# Side-chain recognition between a minibinder and RecX

The target was the regulatory protein RecX from Pseudomonadota.

Target sequence: MRRTNELPEVQPMTPAGMGHEMMLQGGSQRRNADDHQQFAEYVRAHAADLPFLSQEEERQLIRAGVARFTIDFDEARWLAVGILHDNQVALERHLDRRLEGVLHRYSKTGRRRKISRKEFNDAVAIYRNWARNGISEQDVKIKTKRMIEENDWRVGRSRWIQSKRWYNKIPD

Starting binder sequence: SNLSPIKREGLLAELSEALIAFAEMFMADGGTDLRDLYLAFSRYAKENYGDATDDMIKEVFRDVMRQNGTPEAELDRVLN

The predicted pose of the binder on its target:
């Protein structure tokens, strides 16, 4: 028997048994095109009707492409992104980059180069609109605060109380 | 490596999102020139997306900027 670098044969995974059905078995009746088509159907079945997909969910789809369907990592990544884009599924990874840009602009144009409470709330609302409410307001606030802290941007005081209480009460 | 049509479409979608975010950062830092934005984004894209070709980057730039109101004549000037 020759030394082989052949990948394990693949069986279609059932939706309920992803971990249980990791053992790869398959016929040789199908080719790379069949693997890509099966993966595309997997992505559509799991994510195409969602308004928003988290980074962890995206990673899980890509891992399935590699492990279950024997697809190269770059192929699985770009196939998944293409399918999700065509179905107007907003990806957290993409929206987070957009949010960073918006906050950067606020940090440069805000009063005294500070992000105001109104600008913060506007950024949260904009993000939720992009995600078509597929992520909670609280989770977007946490994300926004974390992003501000990671970029060392400053926040303004509440106009009425002159304090940062509104910001500090958001969980880390 | 050689890109399949489906892989190419996914990378174009990714580059489009990257450009949207990159342009916001560029303008926030005082950038105003469309040609400078293109050159900076092209450098960024080549550094972060190894399969991105010059033609793909130009295609993405034209499409995104057109949808944001940039006249086609100006895009032709910048990209040629």
């Amino acid at each position: 028997m020759r030394r082989t670098n052949e990948l394990p044969e693949v069986q279609p995974m059932t939706p309920a048994g992803m971990g249980h059905e990791m053992m790869l078995q398959g016929g040789s009746q199908r080719r790379n095109a069949d693997d890509h088509q099966q993966f595309a159907e997997y992505v559509r079945a799991h994510a195409a009707d969602l308004p928003f997909l988290s980074q962890e969910e995206e990673r899980q789809l890509i891992r399935a492409g590699v492990a279950r369907f024997t697809i190269d990592f770059d192929e699985a990544r770009w196939l998944a992104v293409g399918i999700l884009h065509d179905n107007q599924v907003a990806l957290e990874r993409h929206l987070d980059r957009r949010l960073e840009g918006v906050l950067h602009r606020y940090s440069k144009t805000g009063r005294r180069r500070k992000i105001s409470r109104k600008e913060f709330n506007d950024a949260v609302a904009i993000y939720r609109n992009w995600a078509r409410n597929g992520i909670s307001e609280q989770d977007v606030k946490i994300k926004t605060k974390r992003m501000i802290e990671e970029n060392d941007w400053r926040v303004g005081r509440s106009r009425w109380i002159q304090s940062k209480r509104w910001y500090n009460k958001i969980p880390d | 490596s050689n890109l399949s049509p489906i892989k190419r479409e996914g990378l174009l979608a990714e580059l489009s999102e990257a450009l949207i975010a990159f342009a916001e950062m560029f303008m926030a830092d005082g950038g105003t020139d469309l040609r400078d934005l293109y050159l900076a984004f092209s450098r960024y894209a080549k550094e972060n997306y190894g399969d991105a070709t010059d033609d793909m980057i130009k295609e993405v730039f034209r499409d995104v900027m057109r949808q944001n109101g940039t006249p086609e004549a100006e895009l032709d000037r910048v990209l040629n």

All structures and changes in binding described here came from computation, not experiment.

## Helix 1 around target W78 and D86

The first variant carried G10V/E14W in the binder's first helix. G10 had grazed target W78, V81 and G82, while E14 had packed against W78 and H94, hydrogen-bonded to H94 and formed salt bridges with R93 and R97. Predicted affinity fell sharply, and the starting design stayed the current lead. No reliable binding pose emerged, perhaps because tryptophan could not replace the charge pairing or because the added bulk did not fit.

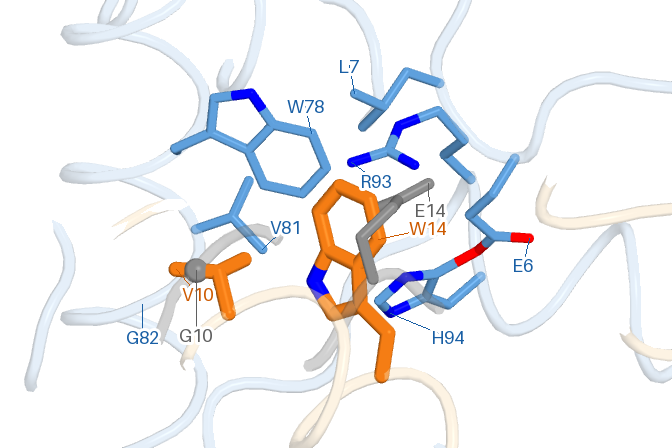
G10V/E14W near target W78, R93 and H94, with old side chains gray, new ones orange and target residues blue. Throughout, dashed lines are the polar contacts of just the one model drawn; the text follows the consensus of the predictions, so the two can differ.

In I6F/E9R/M25Y, binder I6 had touched target L79, E9 had sat near the similarly charged target D86, and M25 had rested on target E100, G101 and H104. The modelled interface improved, making this the current lead. In a shifted pose, F6 added target H36, R9 met G82 and formed a salt bridge with D86, and Y25 retained G101 and H104. Turning repulsion into attraction plausibly helped, although no substitution was tested alone.

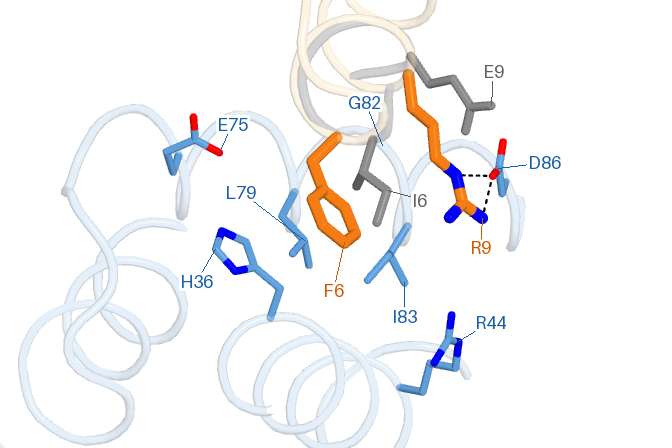
I6F and E9R near target H36, L79, G82 and D86.

## Helix 1 along the target's arginines and histidines

S16E/A21I changed a binder serine without a steady partner and an alanine lying against target R97. The calculation disfavored the pair. E16 gained a hydrogen bond to target H85 and I21 reached both R97 and R98, but binder E14 stopped packing against H94 and binder Y49 lost its hydrogen bond to R97. Those losses may have outweighed the gains.

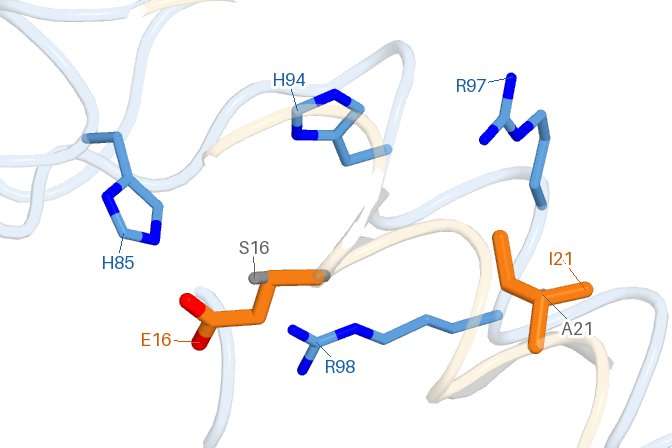
S16E/A21I near target H85, H94, R97 and R98.

R9M/E14Y/E24W replaced three charged binder residues, paired respectively with target D86, R93 and R105; E24 had also covered target G101 and V102. The variant was predicted to weaken binding greatly. It could not be placed with confidence, and removing three salt bridges at once was a likely cause.

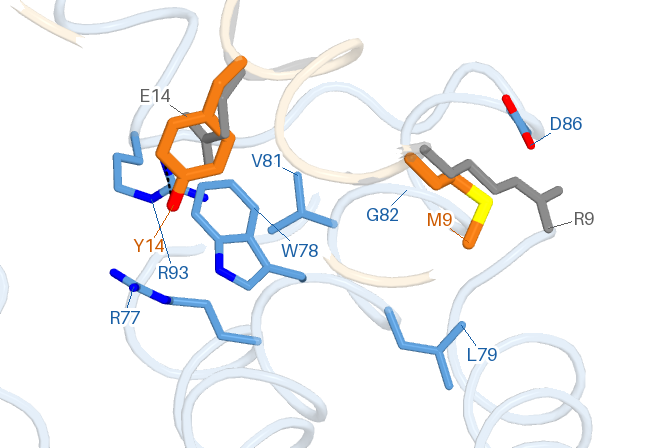
R9M and E14Y near target W78, D86 and R93.

Next came E17D/I20K/A28E. Binder E17 had touched target H94 and paired with R98, I20 had leaned on that same arginine, and A28 had met target R105. Predicted affinity dropped steeply, leaving no dependable pose. Aspartate may have been too short for the salt bridge, and lysine may have been repelled by R98.

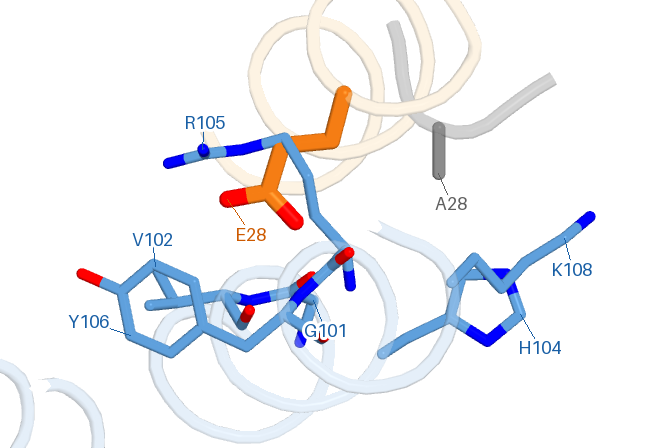
A28E overlaid on the lead's pose, near target H104, R105 and K108.

S4K/A13L altered a binder loop serine that brushed target E75 and a helix alanine seated against target H85. It was strongly disfavored by the calculation. No trustworthy contacts were available to explain this, though leucine might have overfilled a space suited to alanine.

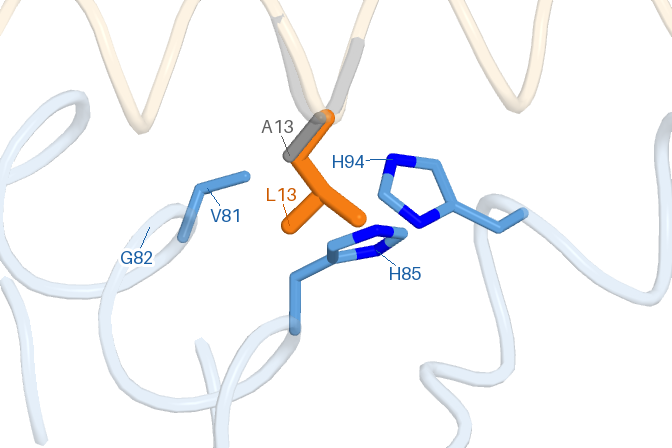
A13L overlaid on the lead's pose, near target V81, G82 and H85.

E14I/A21I/E24G exchanged the binder glutamates paired with target R93 and R105, along with the alanine beside target R97. The modelled interface deteriorated severely, with no convincing arrangement of the chains. As with R9M/E14Y/E24W, the result suggested that these arginines needed acidic partners; glycine could also have loosened the helix.

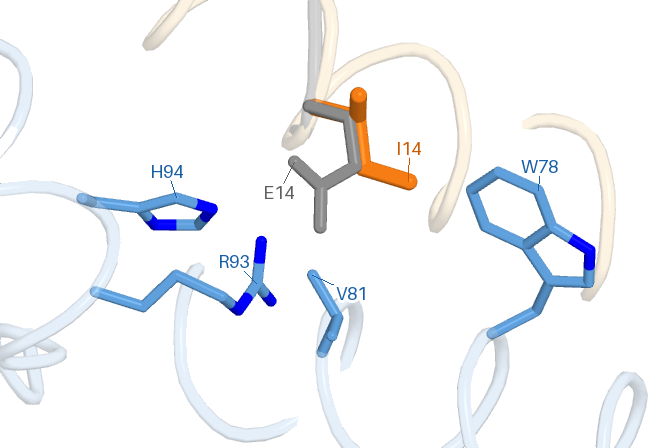
E14I overlaid on the lead's pose, near target W78, R93 and H94.

## Toward the ends of helix 1

R9E/E17D/Y25K involved the binder's salt bridges to target D86 and R98 and its tyrosine against target G101 and H104. The combination was predicted to diminish binding greatly, and its pose was uncertain. Glutamate probably restored the repulsion with D86, but the starting design had tolerated that, so the other substitutions likely contributed.

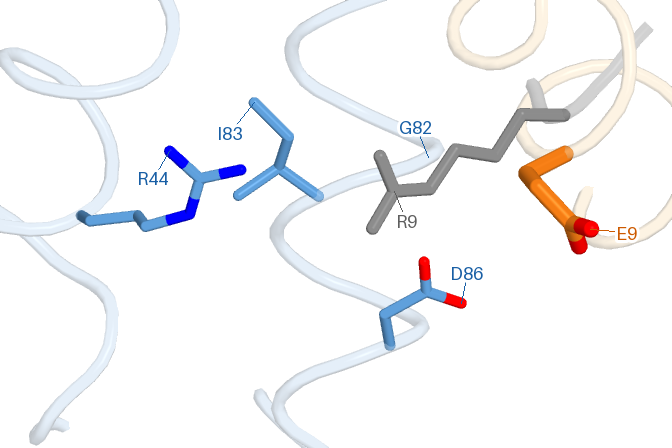
R9E overlaid on the lead's pose, near target R44, G82 and D86.

Before F6Y/E24R/A28S, binder F6 had contacted target H36 and L79, while E24 and A28 had both engaged target R105. Predicted affinity fell far below that of the current lead. No pose was credible, possibly because the charge reversal at binder position 24 set one arginine against another.

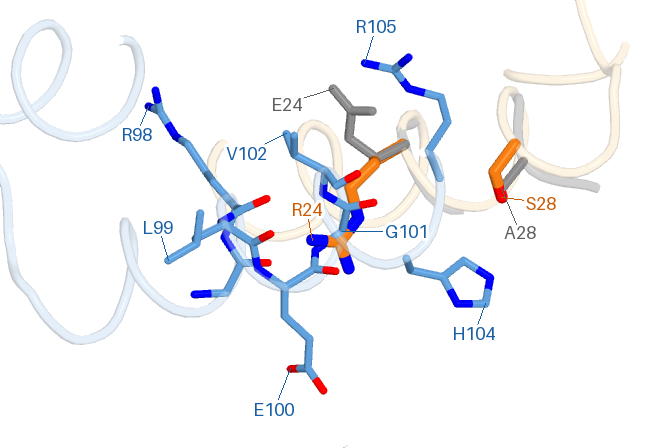
E24R and A28S overlaid on the lead's pose, near target G101, H104 and R105.

R9N/L11V/I20T shortened three binder side chains: the arginine paired with target D86, the leucine against W78 and the isoleucine against R98. The calculation heavily disfavored it. The binder shifted, with N9 hydrogen-bonding to D86 and V11 and T20 keeping their predecessors' partners. A lost charge pair and less nonpolar surface could explain why similar contacts were worth so much less.

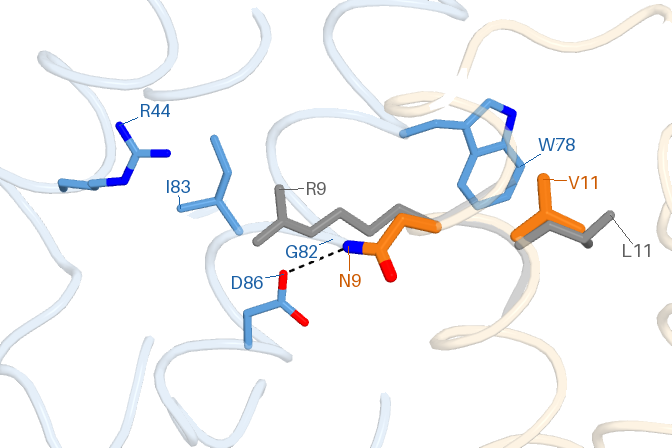
R9N and L11V near target W78, G82 and D86.

L11N/A28V/Y44R reached into the binder's second helix, where Y44 had no lasting target contact; L11 had lain against target W78 and A28 against R105. A large weakening of binding was predicted, without a reliable pose. Polar asparagine may have suited the tryptophan ring poorly, though either other substitution could have disturbed the binder's helices.

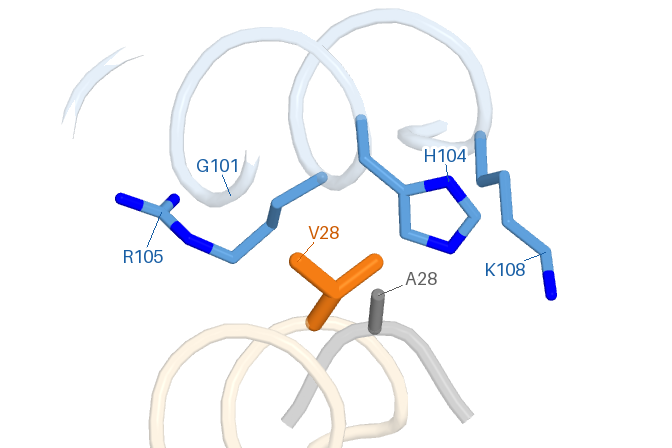
A28V overlaid on the lead's pose, near target H104, R105 and K108.

R9A/G10W/A28S changed the binder's partner for target D86, the glycine skimming target W78, V81 and G82, and the alanine on target R105. Predicted affinity plunged, and no well-defined complex resulted. Loss of the salt bridge was a plausible contributor, while the cost of the tryptophan could not be separated out.

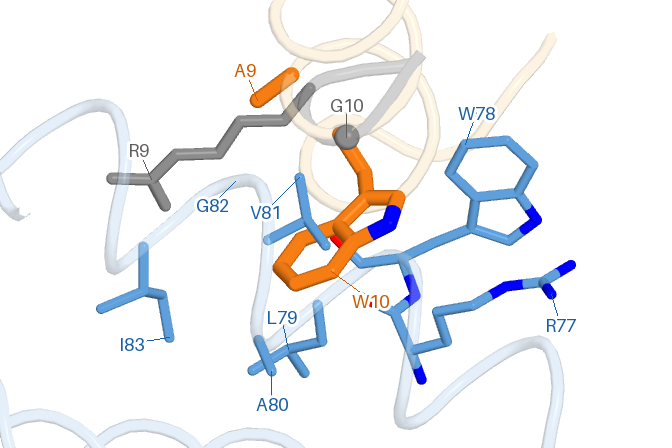
R9A and G10W overlaid on the lead's pose, near target W78, V81 and G82.

## The edge at target H104 and R105

In A13G/Y25R/M27R, binder A13 had touched target H85, Y25 had covered target G101 and H104, and M27 had lacked a stable partner. The modelled interface deteriorated. In the shifted pose, G13 scarcely reached H85, R25 packed only against H104, and R27 found no steady contact. Losing alanine's methyl group, or adding positive charge near a basic surface, may have been responsible.

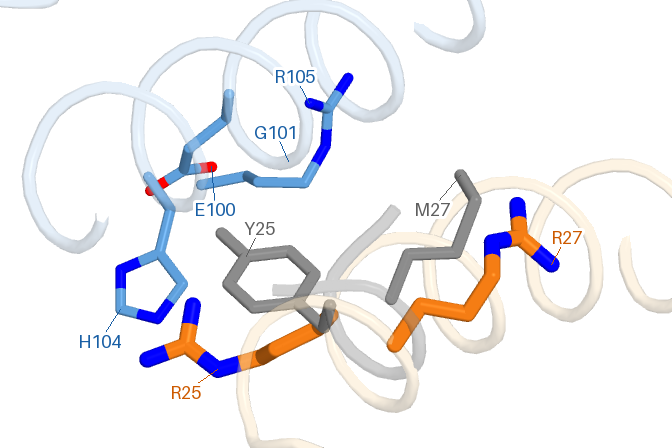
Y25R and M27R near target G101, H104 and R105.

Y25N/M27K again replaced the binder tyrosine on target G101 and H104 and the unengaged methionine. Predicted affinity rose, and this variant became the current lead. N25 hydrogen-bonded to target H104, whereas K27 lay near the like charge of target R105. A directed polar contact may have suited the histidine better than ring packing, but the two substitutions were not separated.

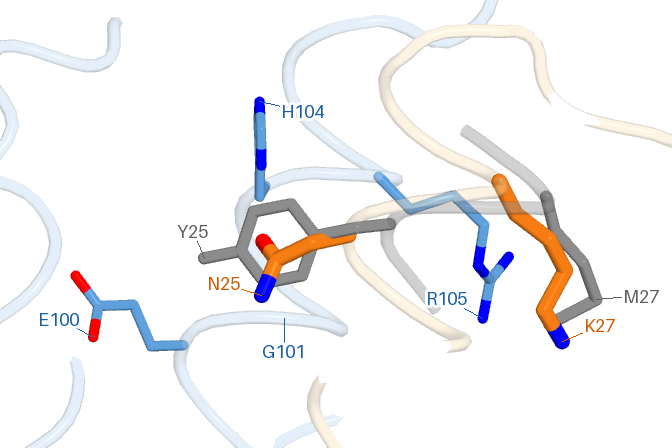
Y25N/M27K near target E100, G101, H104 and R105.

## The center at target H94 and R97

G10W/E17W/A21D altered the binder glycine beside target W78, the glutamate touching H94 and paired with R98, and the alanine on R97. It was predicted to diminish binding. W10 packed against target W78 and V81, W17 against H94 and L95 with hydrogen bonds to H85 and H94, and D21 formed a salt bridge with R97. The pose also moved: binder E24 gained a salt bridge to target R98, and binder R9 met target I83 but approached the positive R44. Binder L11 and E14 both lost their packing on W78, and E14 its packing on H94, so the new contacts apparently displaced more useful ones.

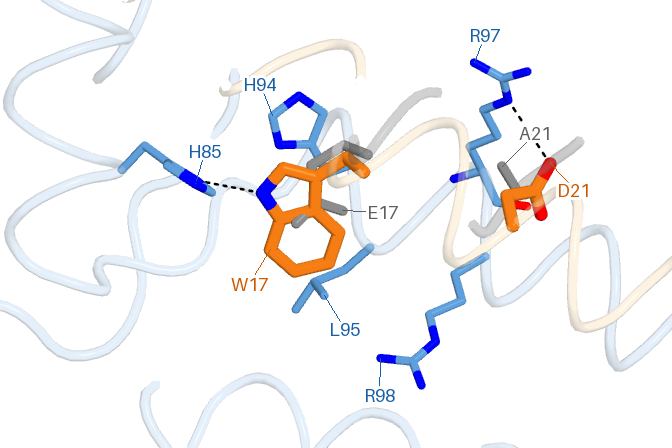
E17W and A21D near target H85, H94, L95 and R97.

## The interface as a whole

The best design carried I6F/E9R/M25N/M27K relative to the start. It was predicted to bind far more strongly, with a confidently modelled interface.

Final binder sequence: SNLSPFKRRGLLAELSEALIAFAENFKADGGTDLRDLYLAFSRYAKENYGDATDDMIKEVFRDVMRQNGTPEAELDRVLN

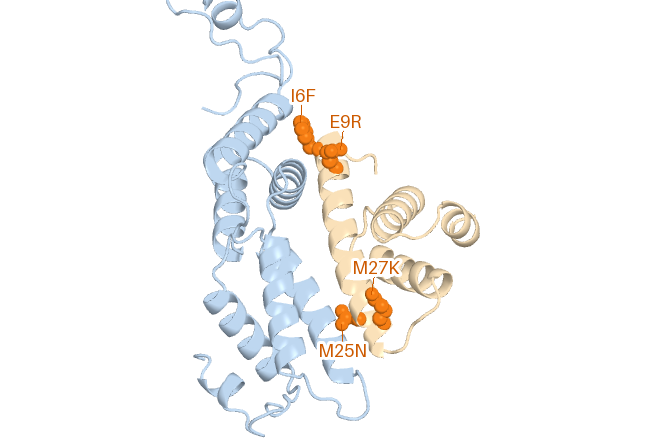
The final complex, with the target pale blue, the binder pale orange and side chains that differ from the start as orange spheres.

The predictions favored a binder helix whose charges complemented RecX: arginine at position 9 for target D86, and glutamates at 14 for R93 and R97, at 17 for R98 and at 24 for R105. Nonpolar binder residues supported these pairs, with F6 on target L79, L11 on W78 and I20 on R98. Small alanines were retained at binder positions 13, 21 and 28, as was glycine at 10, while asparagine at 25 supplied a hydrogen bond to target H104.

Because substitutions always came in groups, each positional preference remains an inference. The calculations disfavored variants that removed or reversed the salt bridges, trimmed the nonpolar contacts, or enlarged the small residues facing the target, even when the larger side chains made new contacts.